Researcher: The target is a nuclear transport factor 2 family protein from an Alphaproteobacteria bacterium.

Target sequence: MVPFPCLKEVVVNSIENRLRLAELGPDPEFFAQVLADDAVLDSQQAKAQVVEAHRGDKGAKFTKVEMSDFQFVDHGTVVVVTCSGTYAGPQWSGTLKFMRVWLNKDGKWQIIAGSISK

Starting minibinder: MREYTFTVKGRNIRAVITDDRIEVYDLDDGDRLGQEFKFGKNTSEYVKALLEEALEAIVEAVVERLQ

Here is the predicted structure of the unmutated complex.
């Protein structure tokens, strides 16, 4: 059961939808903006690698990106988000599972950790 | 080194935090290393502390994917 959303959950959910659109675009500048410079990623990717993976001439061009099964865990200073992402495109189609740790620092929400699995 | 044990969704997990990473071991699968989060050169102590504070939530998310 999902509890009633608080202000932090509402804001983070809104940013997660912008992330979905940035996957679809793709929009590398969105990822440059929301990834903390020192984010901890389980694929050993640096922030720069993630940003470059979303450039239009280098990244996968998806025709559909849907995000579902959102769960939010408010841990005070951070919010842990999990969800499923379903992608369709000429290079690849499939479903991935995401975990992202969001931090609000002085009114700016950034991802400080994340993981991707199938 | 700091070490935590969790029972999450019926699985026994050991999470180990060192100076350079978080390691998540599945104690019910021969202590297999299931997930690893390597800190970068620039990872601040503040970020490390926040991840430790949220560790149980992170482990819960990881456990769903280890199965």
């Amino acid at each position: 059961m999902v509890p009633f959303p608080c202000l932090k959950e509402v804001v983070v959910n809104s940013i997660e939808n912008r992330l979905r659109l940035a996957e679809l675009g793709p929009d590398p500048e969105f990822f440059a903006q929301v990834l903390a410079d020192d984010a901890v990623l389980d694929s050993q990717q640096a922030k720069a690698q993630v940003v470059e993976a979303h450039r239009g001439d280098k990244g996968a061009k998806f025709t559909k990106v849907e995000m579902s099964d959102f769960q939010f865990v408010d841990h005070g200073t951070v919010v842990v988000v999990t969800c499923s992402g379903t992608y369709a495109g000429p290079q690849w189609s499939g479903t991935l599972k995401f975990m992202r740790v969001w931090l609000n620092k002085d009114g700016k929400w950034q991802i400080i950790a994340g993981s991707i699995s199938k | 080194m700091r070490e935590y044990t969790f029972t999450v969704k019926g699985r026994n997990i050991r999470a180990v935090i060192t100076d350079d990473r978080i390691e998540v071991y599945d104690l019910d699968d021969g202590d297999r290393l299931g997930q690893e989060f390597k800190f970068g050169k620039n990872t601040s102590e503040y970020v490390k502390a926040l991840l430790e504070e949220a560790l149980e939530a992170i482990v819960e998310a990881v456990v769903e994917r280890l199965q």

Modeller: All structures and binding effects here are computed estimates that only experiments could confirm.

Researcher: What happens on changing the binder's glutamine 35 to leucine?

Modeller: Predicted affinity rises, making this the current lead. This strand position grazed target Asp42 and now grazes Met99, while binder Phe37 gains target Val40 and Ala113. Leucine may suit these nonpolar surroundings better.

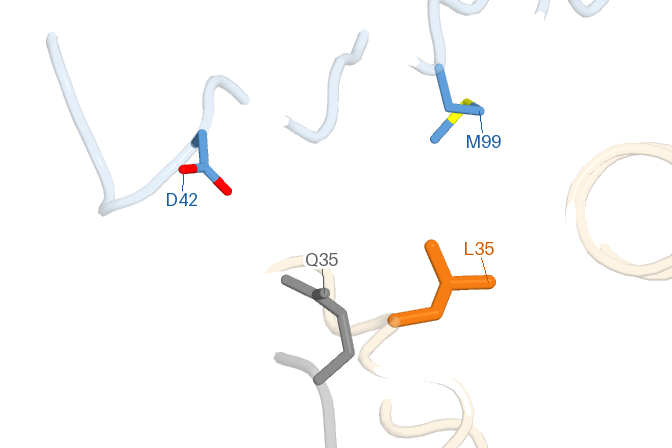
Glutamine 35 to leucine near target Asp42 and Met99, with the old side chain gray, the new orange and target residues blue. In every panel, a dashed line is a polar contact in that particular model; the description keeps to bonds found in a majority of the models.

Researcher: Next, valine 47 to glutamine, glutamate 56 to aspartate and arginine 65 to glutamine?

Modeller: Together they are expected to hurt. In the binder's helix, Gln47 hydrogen-bonds to target Asp38, Asp56 brushes His75, and Gln65 adds a bond to Cys83's backbone. However, binder Thr43 and Leu51 lose nonpolar contacts, which may outweigh those gains.

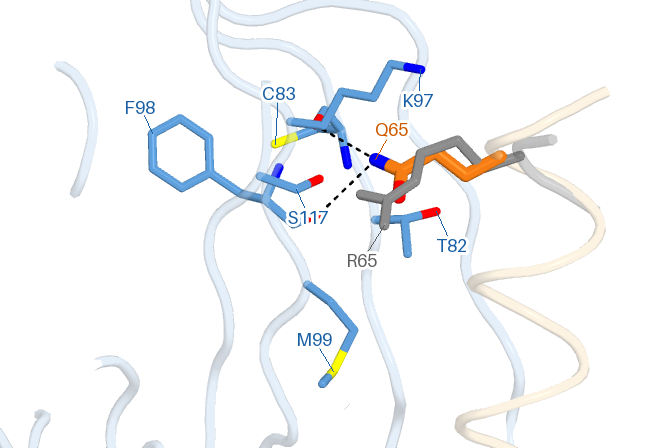
Arginine 65 to glutamine, near target Thr82, Cys83 and Phe98.

Researcher: And serine 44 to glutamine?

Modeller: It is much less likely to bind, by the model. The loop serine nestled against target Asp38 and hydrogen-bonded to it. Glutamine bonds only through its backbone, perhaps being too long for that spot.

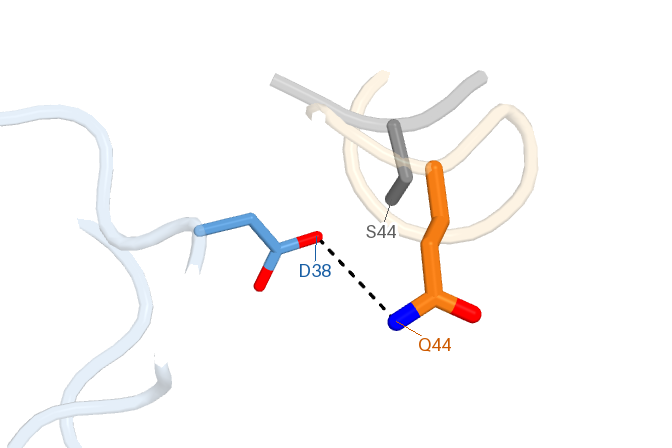
Serine 44 to glutamine, beside target Asp38.

Researcher: What about lysine 38 to alanine, glutamate 60 to lysine and glutamate 64 to valine?

Modeller: The calculation disfavors this mutant. The old side chains lay against target Gln44, Val73 and Gln71, respectively. Those contacts fade or vanish, though no single mutation can be blamed.

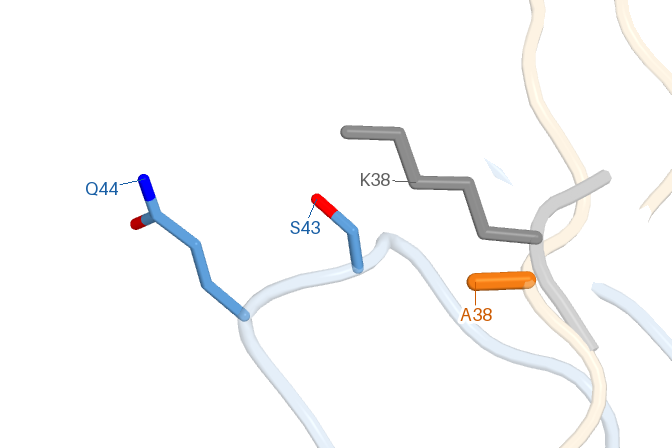
Lysine 38 to alanine, near target Ser43 and Gln44.

Researcher: Leucine 51 to alanine?

Modeller: Predicted affinity falls sharply, and the binder cannot be placed reliably. From the helix, leucine reached target Val40, Val101, Ile112 and Ala113. Alanine presumably leaves that hydrophobic patch unfilled.

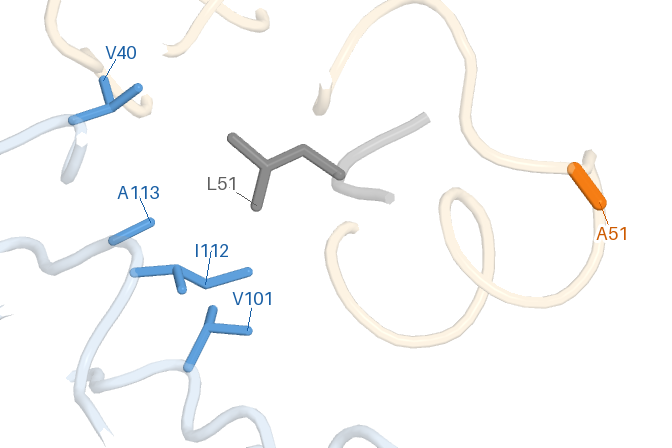
Leucine 51 to alanine, overlaid on the lead's pose near target Val40, Val101, Ile112 and Ala113.

Researcher: How about serine 44 to alanine, leucine 51 to lysine and arginine 65 to methionine?

Modeller: This is expected to be a far weaker binder, with no dependable docking position. Two hydrogen-bonding side chains disappear, and lysine's charge would face the hydrophobic patch. Any of these could contribute.

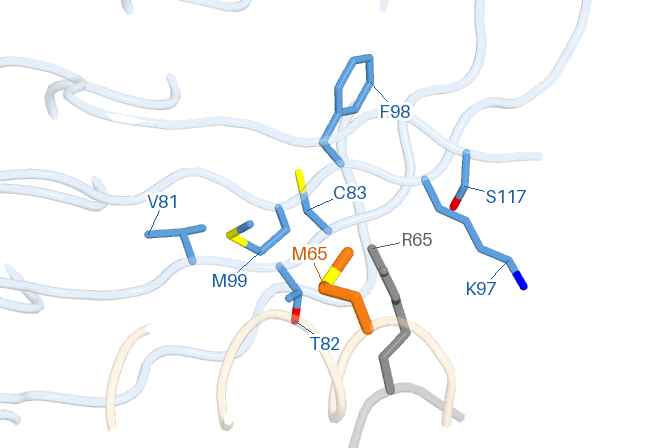
Arginine 65 to methionine, overlaid on the lead's pose near target Thr82, Lys97 and Phe98.

Researcher: Suppose we change only valine 47 to glutamine and glutamate 56 to aspartate?

Modeller: The pair is expected to hurt badly, and the binding geometry becomes uncertain. Valine's nonpolar contact with target Ile112 may be hard to replace. These mutations fared less poorly alongside Gln65, suggesting that it compensated.

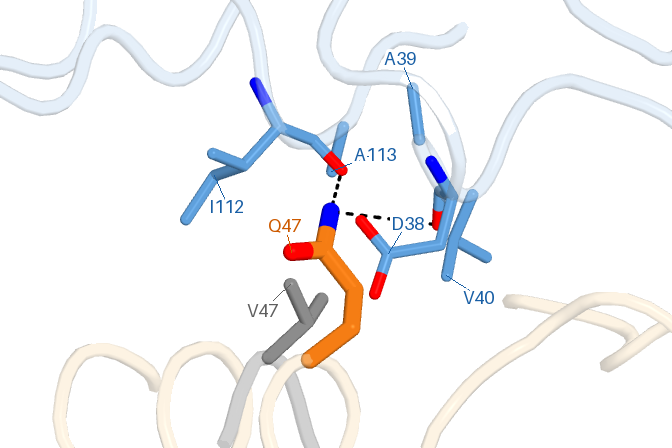
Valine 47 to glutamine, near target Asp38 and Ile112.

Researcher: Then leucine 50 to isoleucine with leucine 51 to lysine?

Modeller: The calculation strongly disfavors them. The binder repositions: residue 50 leaves target Leu103 and Ile112, and Lys51 lies against His75, away from the hydrophobic patch. Burying a charge there is probably costly.

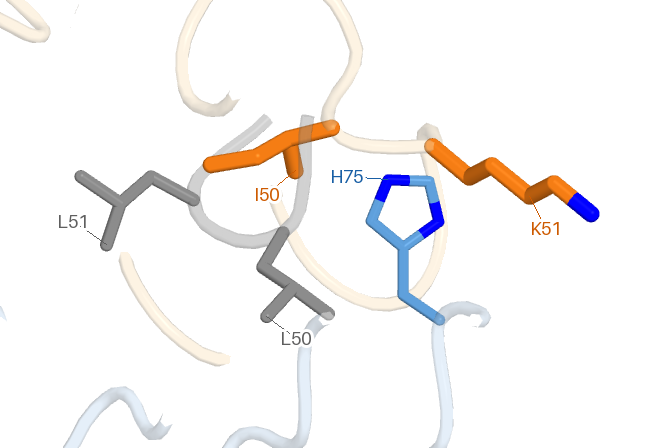
Leucine 51 to lysine and leucine 50 to isoleucine near target His75, with the old binder overlaid on the new pose.

Researcher: What does lysine 38 to phenylalanine do?

Modeller: Predicted affinity falls. Lysine rested against target Gln44, whereas the ring only skims Val40, and binder Thr43 loses its own Val40 contact. The added bulk seems to find no pocket.

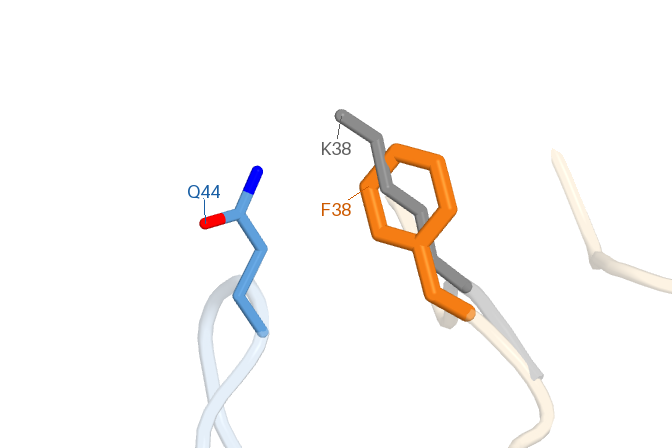
Lysine 38 to phenylalanine, beside target Gln44.

Researcher: And glutamate 64 to phenylalanine?

Modeller: Predicted affinity is essentially unchanged, so the lead stays. Both side chains lean on target Gln71, suggesting that this contact needs no charge.

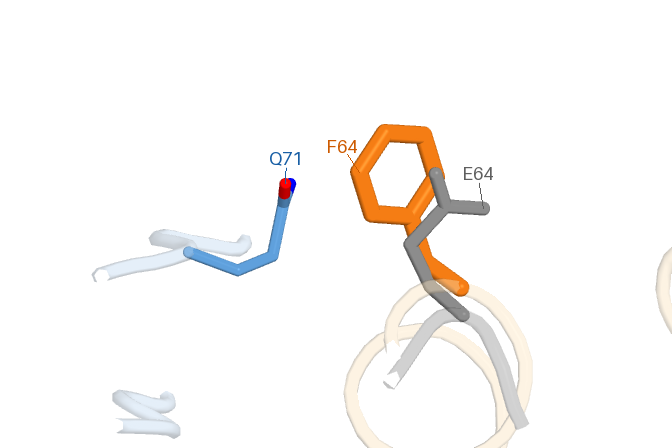
Glutamate 64 to phenylalanine, beside target Gln71.

Researcher: Serine 44 to isoleucine with arginine 65 to phenylalanine?

Modeller: By the model, binding becomes much less likely. Phe65 spreads over target Lys97, Phe98 and Met99, but Ile44 loses Asp38. The binder moves, and its Phe37, Phe39 and Thr43 all leave target Val40, a loss the ring apparently cannot offset.

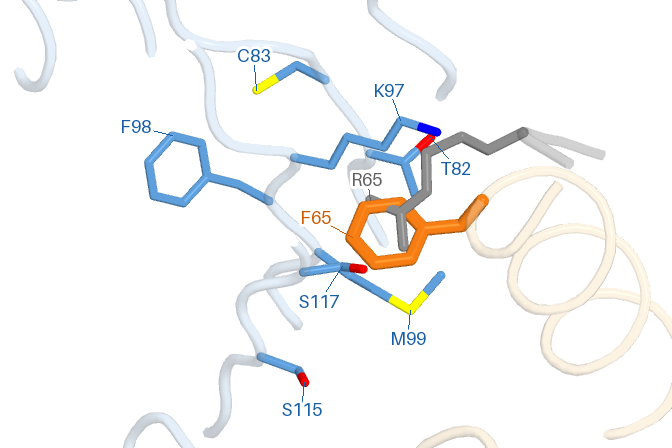
Arginine 65 to phenylalanine, near target Lys97, Phe98 and Met99.

Researcher: What about lysine 38 to alanine with arginine 65 to glutamine?

Modeller: This is expected to be a stronger binder and becomes the current lead. Ala38 gives up target Gln44, but Gln65 hydrogen-bonds to the backbones of both Cys83 and Phe98, where arginine bonded only to Phe98. It also removes a positive charge beside target Lys97. Glutamine plausibly helps, though it is not isolated here.

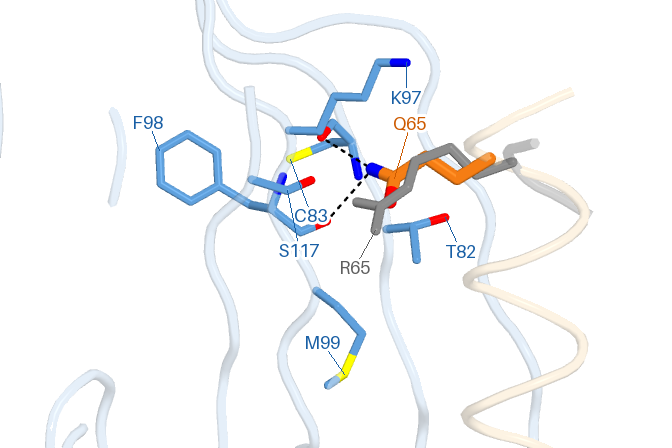
Arginine 65 to glutamine, near target Cys83, Lys97 and Phe98.

Researcher: From there, alanine 38 to proline and leucine 66 to arginine?

Modeller: The calculation sees little difference, and neither is kept. Pro38 picks up target Asp42, while residue 66 remains peripheral, only brushing Lys97 and Ser117.

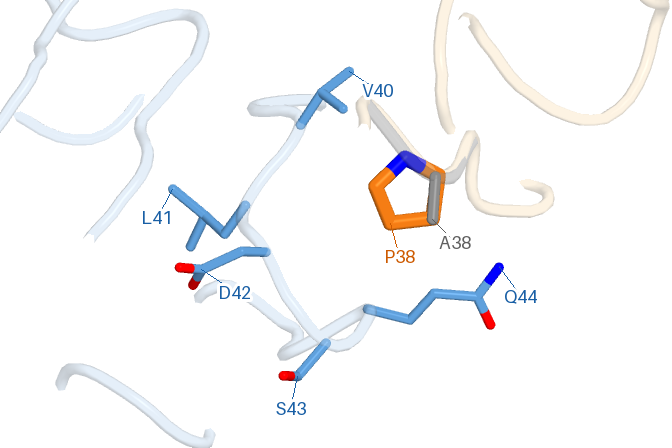
Alanine 38 to proline, near target Val40 and Asp42.

Researcher: Phenylalanine 39 to isoleucine, alanine 57 to methionine and glutamate 64 to serine?

Modeller: Predicted affinity drops steeply. Ile39 retains target Val40, and Met57 extends beyond His75 to Val73 and Val80. Ser64 loses a faint Gln71 contact, and binder Leu50 loses target Ile112. These contacts do not readily explain so large a drop.

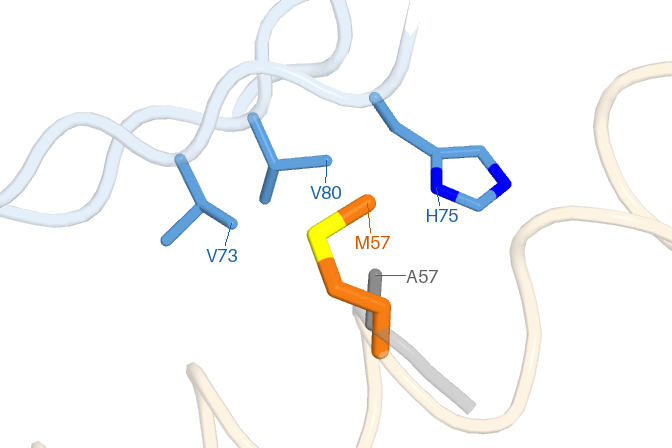
Alanine 57 to methionine, near target Val73, His75 and Val80.

Researcher: Valine 47 to phenylalanine, leucine 51 to proline and glutamine 65 to methionine?

Modeller: They are expected to hurt greatly. The binder sits differently, with Phe47 reaching target Val101 but Pro51 leaving the hydrophobic patch. Proline may also distort the helix, and methionine cannot make glutamine's hydrogen bonds.

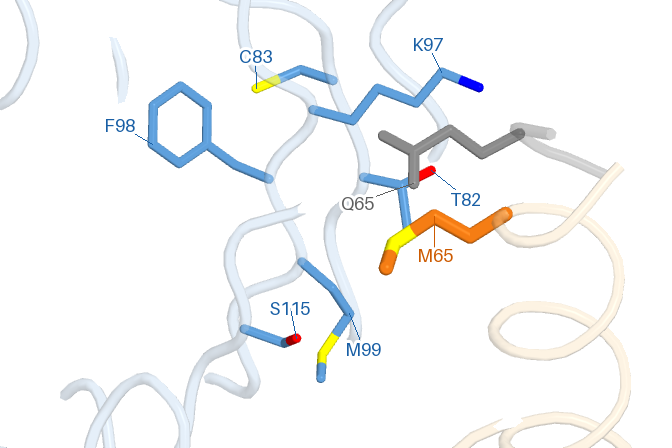
Glutamine 65 to methionine, near target Thr82 and Met99.

Researcher: How about glycine 40 to asparagine, glutamate 56 to aspartate and glutamate 60 to leucine?

Modeller: The calculation favors this mutant, which takes over as the current lead. None of these positions had a stable contact in the previous lead. Now the loop's Asn40 hydrogen-bonds to the backbones of target Ala39 and Gln45, Asp56 bonds to His75, and Leu60 covers Val73. Each could contribute.

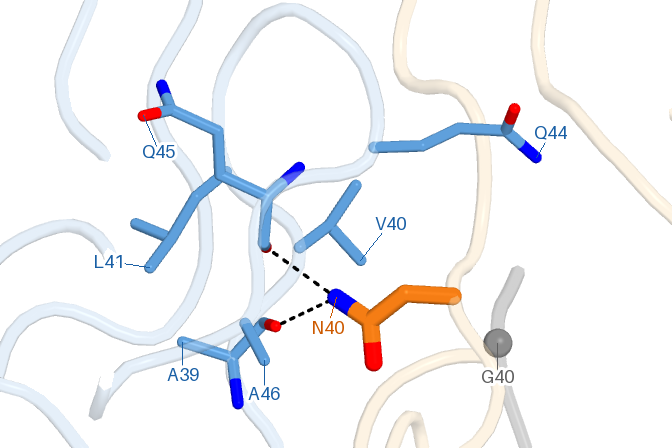
Glycine 40 to asparagine, near target Ala39 and Gln45.

Researcher: Glycine 34 to alanine, asparagine 42 to glutamine and glutamate 64 to leucine?

Modeller: Predicted affinity rises, and all three are carried forward. Ala34 stays off the target, Gln42 still skims Asp37, Asp38 and Ala46, and Leu64 keeps Gln71. Elsewhere, binder Phe37 regains target Met99 while binder Asp56 loses its His75 bond, so the cause is unclear.

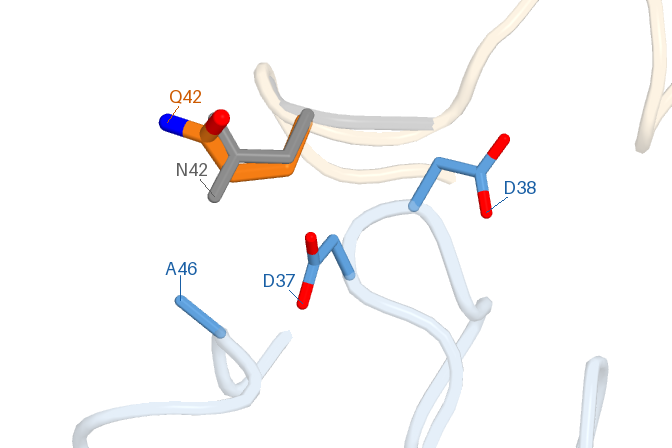
Asparagine 42 to glutamine, near target Asp37, Asp38 and Ala46.

Researcher: And serine 44 to alanine alone?

Modeller: It is less likely to bind, by the model. Alanine still touches target Asp38 but cannot hydrogen-bond through its side chain. Binder Tyr46 bonds there instead, and Asn40 trades its two backbone partners for target Gln44. Serine's hydroxyl seems to help position this loop.

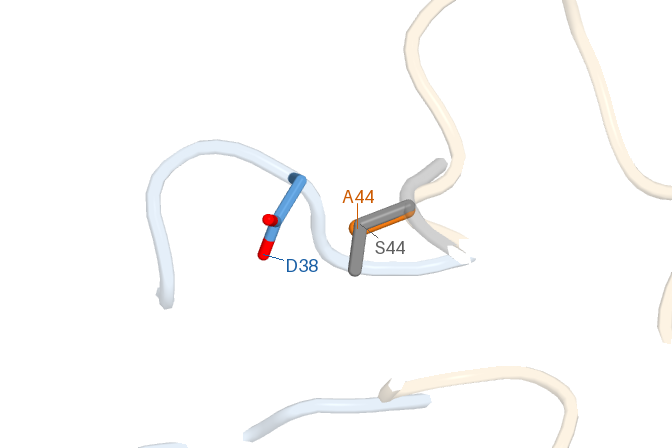
Serine 44 to alanine, beside target Asp38.

Researcher: Which design is best overall?

Modeller: The current lead, expected to be a far stronger binder than the start. It carries Ala34, Leu35, Ala38, Asn40, Gln42, Asp56, Leu60, Leu64 and Gln65.

Final sequence: MREYTFTVKGRNIRAVITDDRIEVYDLDDGDRLALEFAFNKQTSEYVKALLEEALDAIVLAVVLQLQ

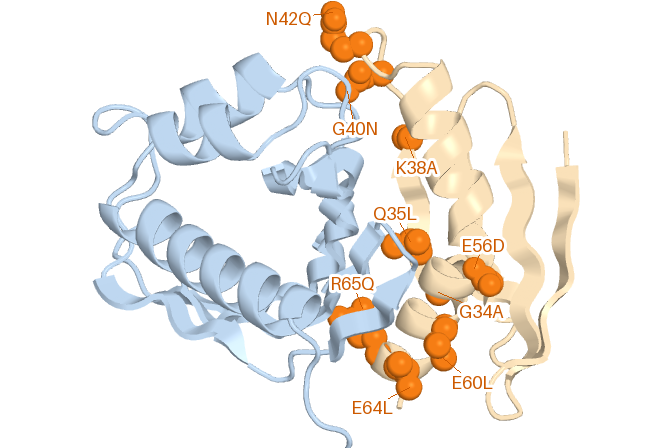
The final complex, with the target pale blue, the binder pale orange and mutated side chains as orange spheres.

Researcher: What does this target want from a binder?

Modeller: The predictions favor a hydrophobic center, with binder Phe37, Val47, Leu50 and Leu51 covering target Val40, Met99, Val101, Leu103, Ile112 and Ala113. Leu51 has the clearest support.

Around it, they favor neutral hydrogen-bonding side chains: a small serine at binder position 44 for target Asp38 and, judging from combined mutations, Asn40 and Gln65 for exposed target backbone. Leucines at binder positions 60 and 64 appear to suit target Val73 and Gln71.

The calculation disfavors shrinking Leu51, replacing Ser44 or putting phenylalanine at 38. Mutants with lysine or proline at 51, or glutamine at 47, also fare poorly. Extra contacts at the edge seem not to repay a disturbed center.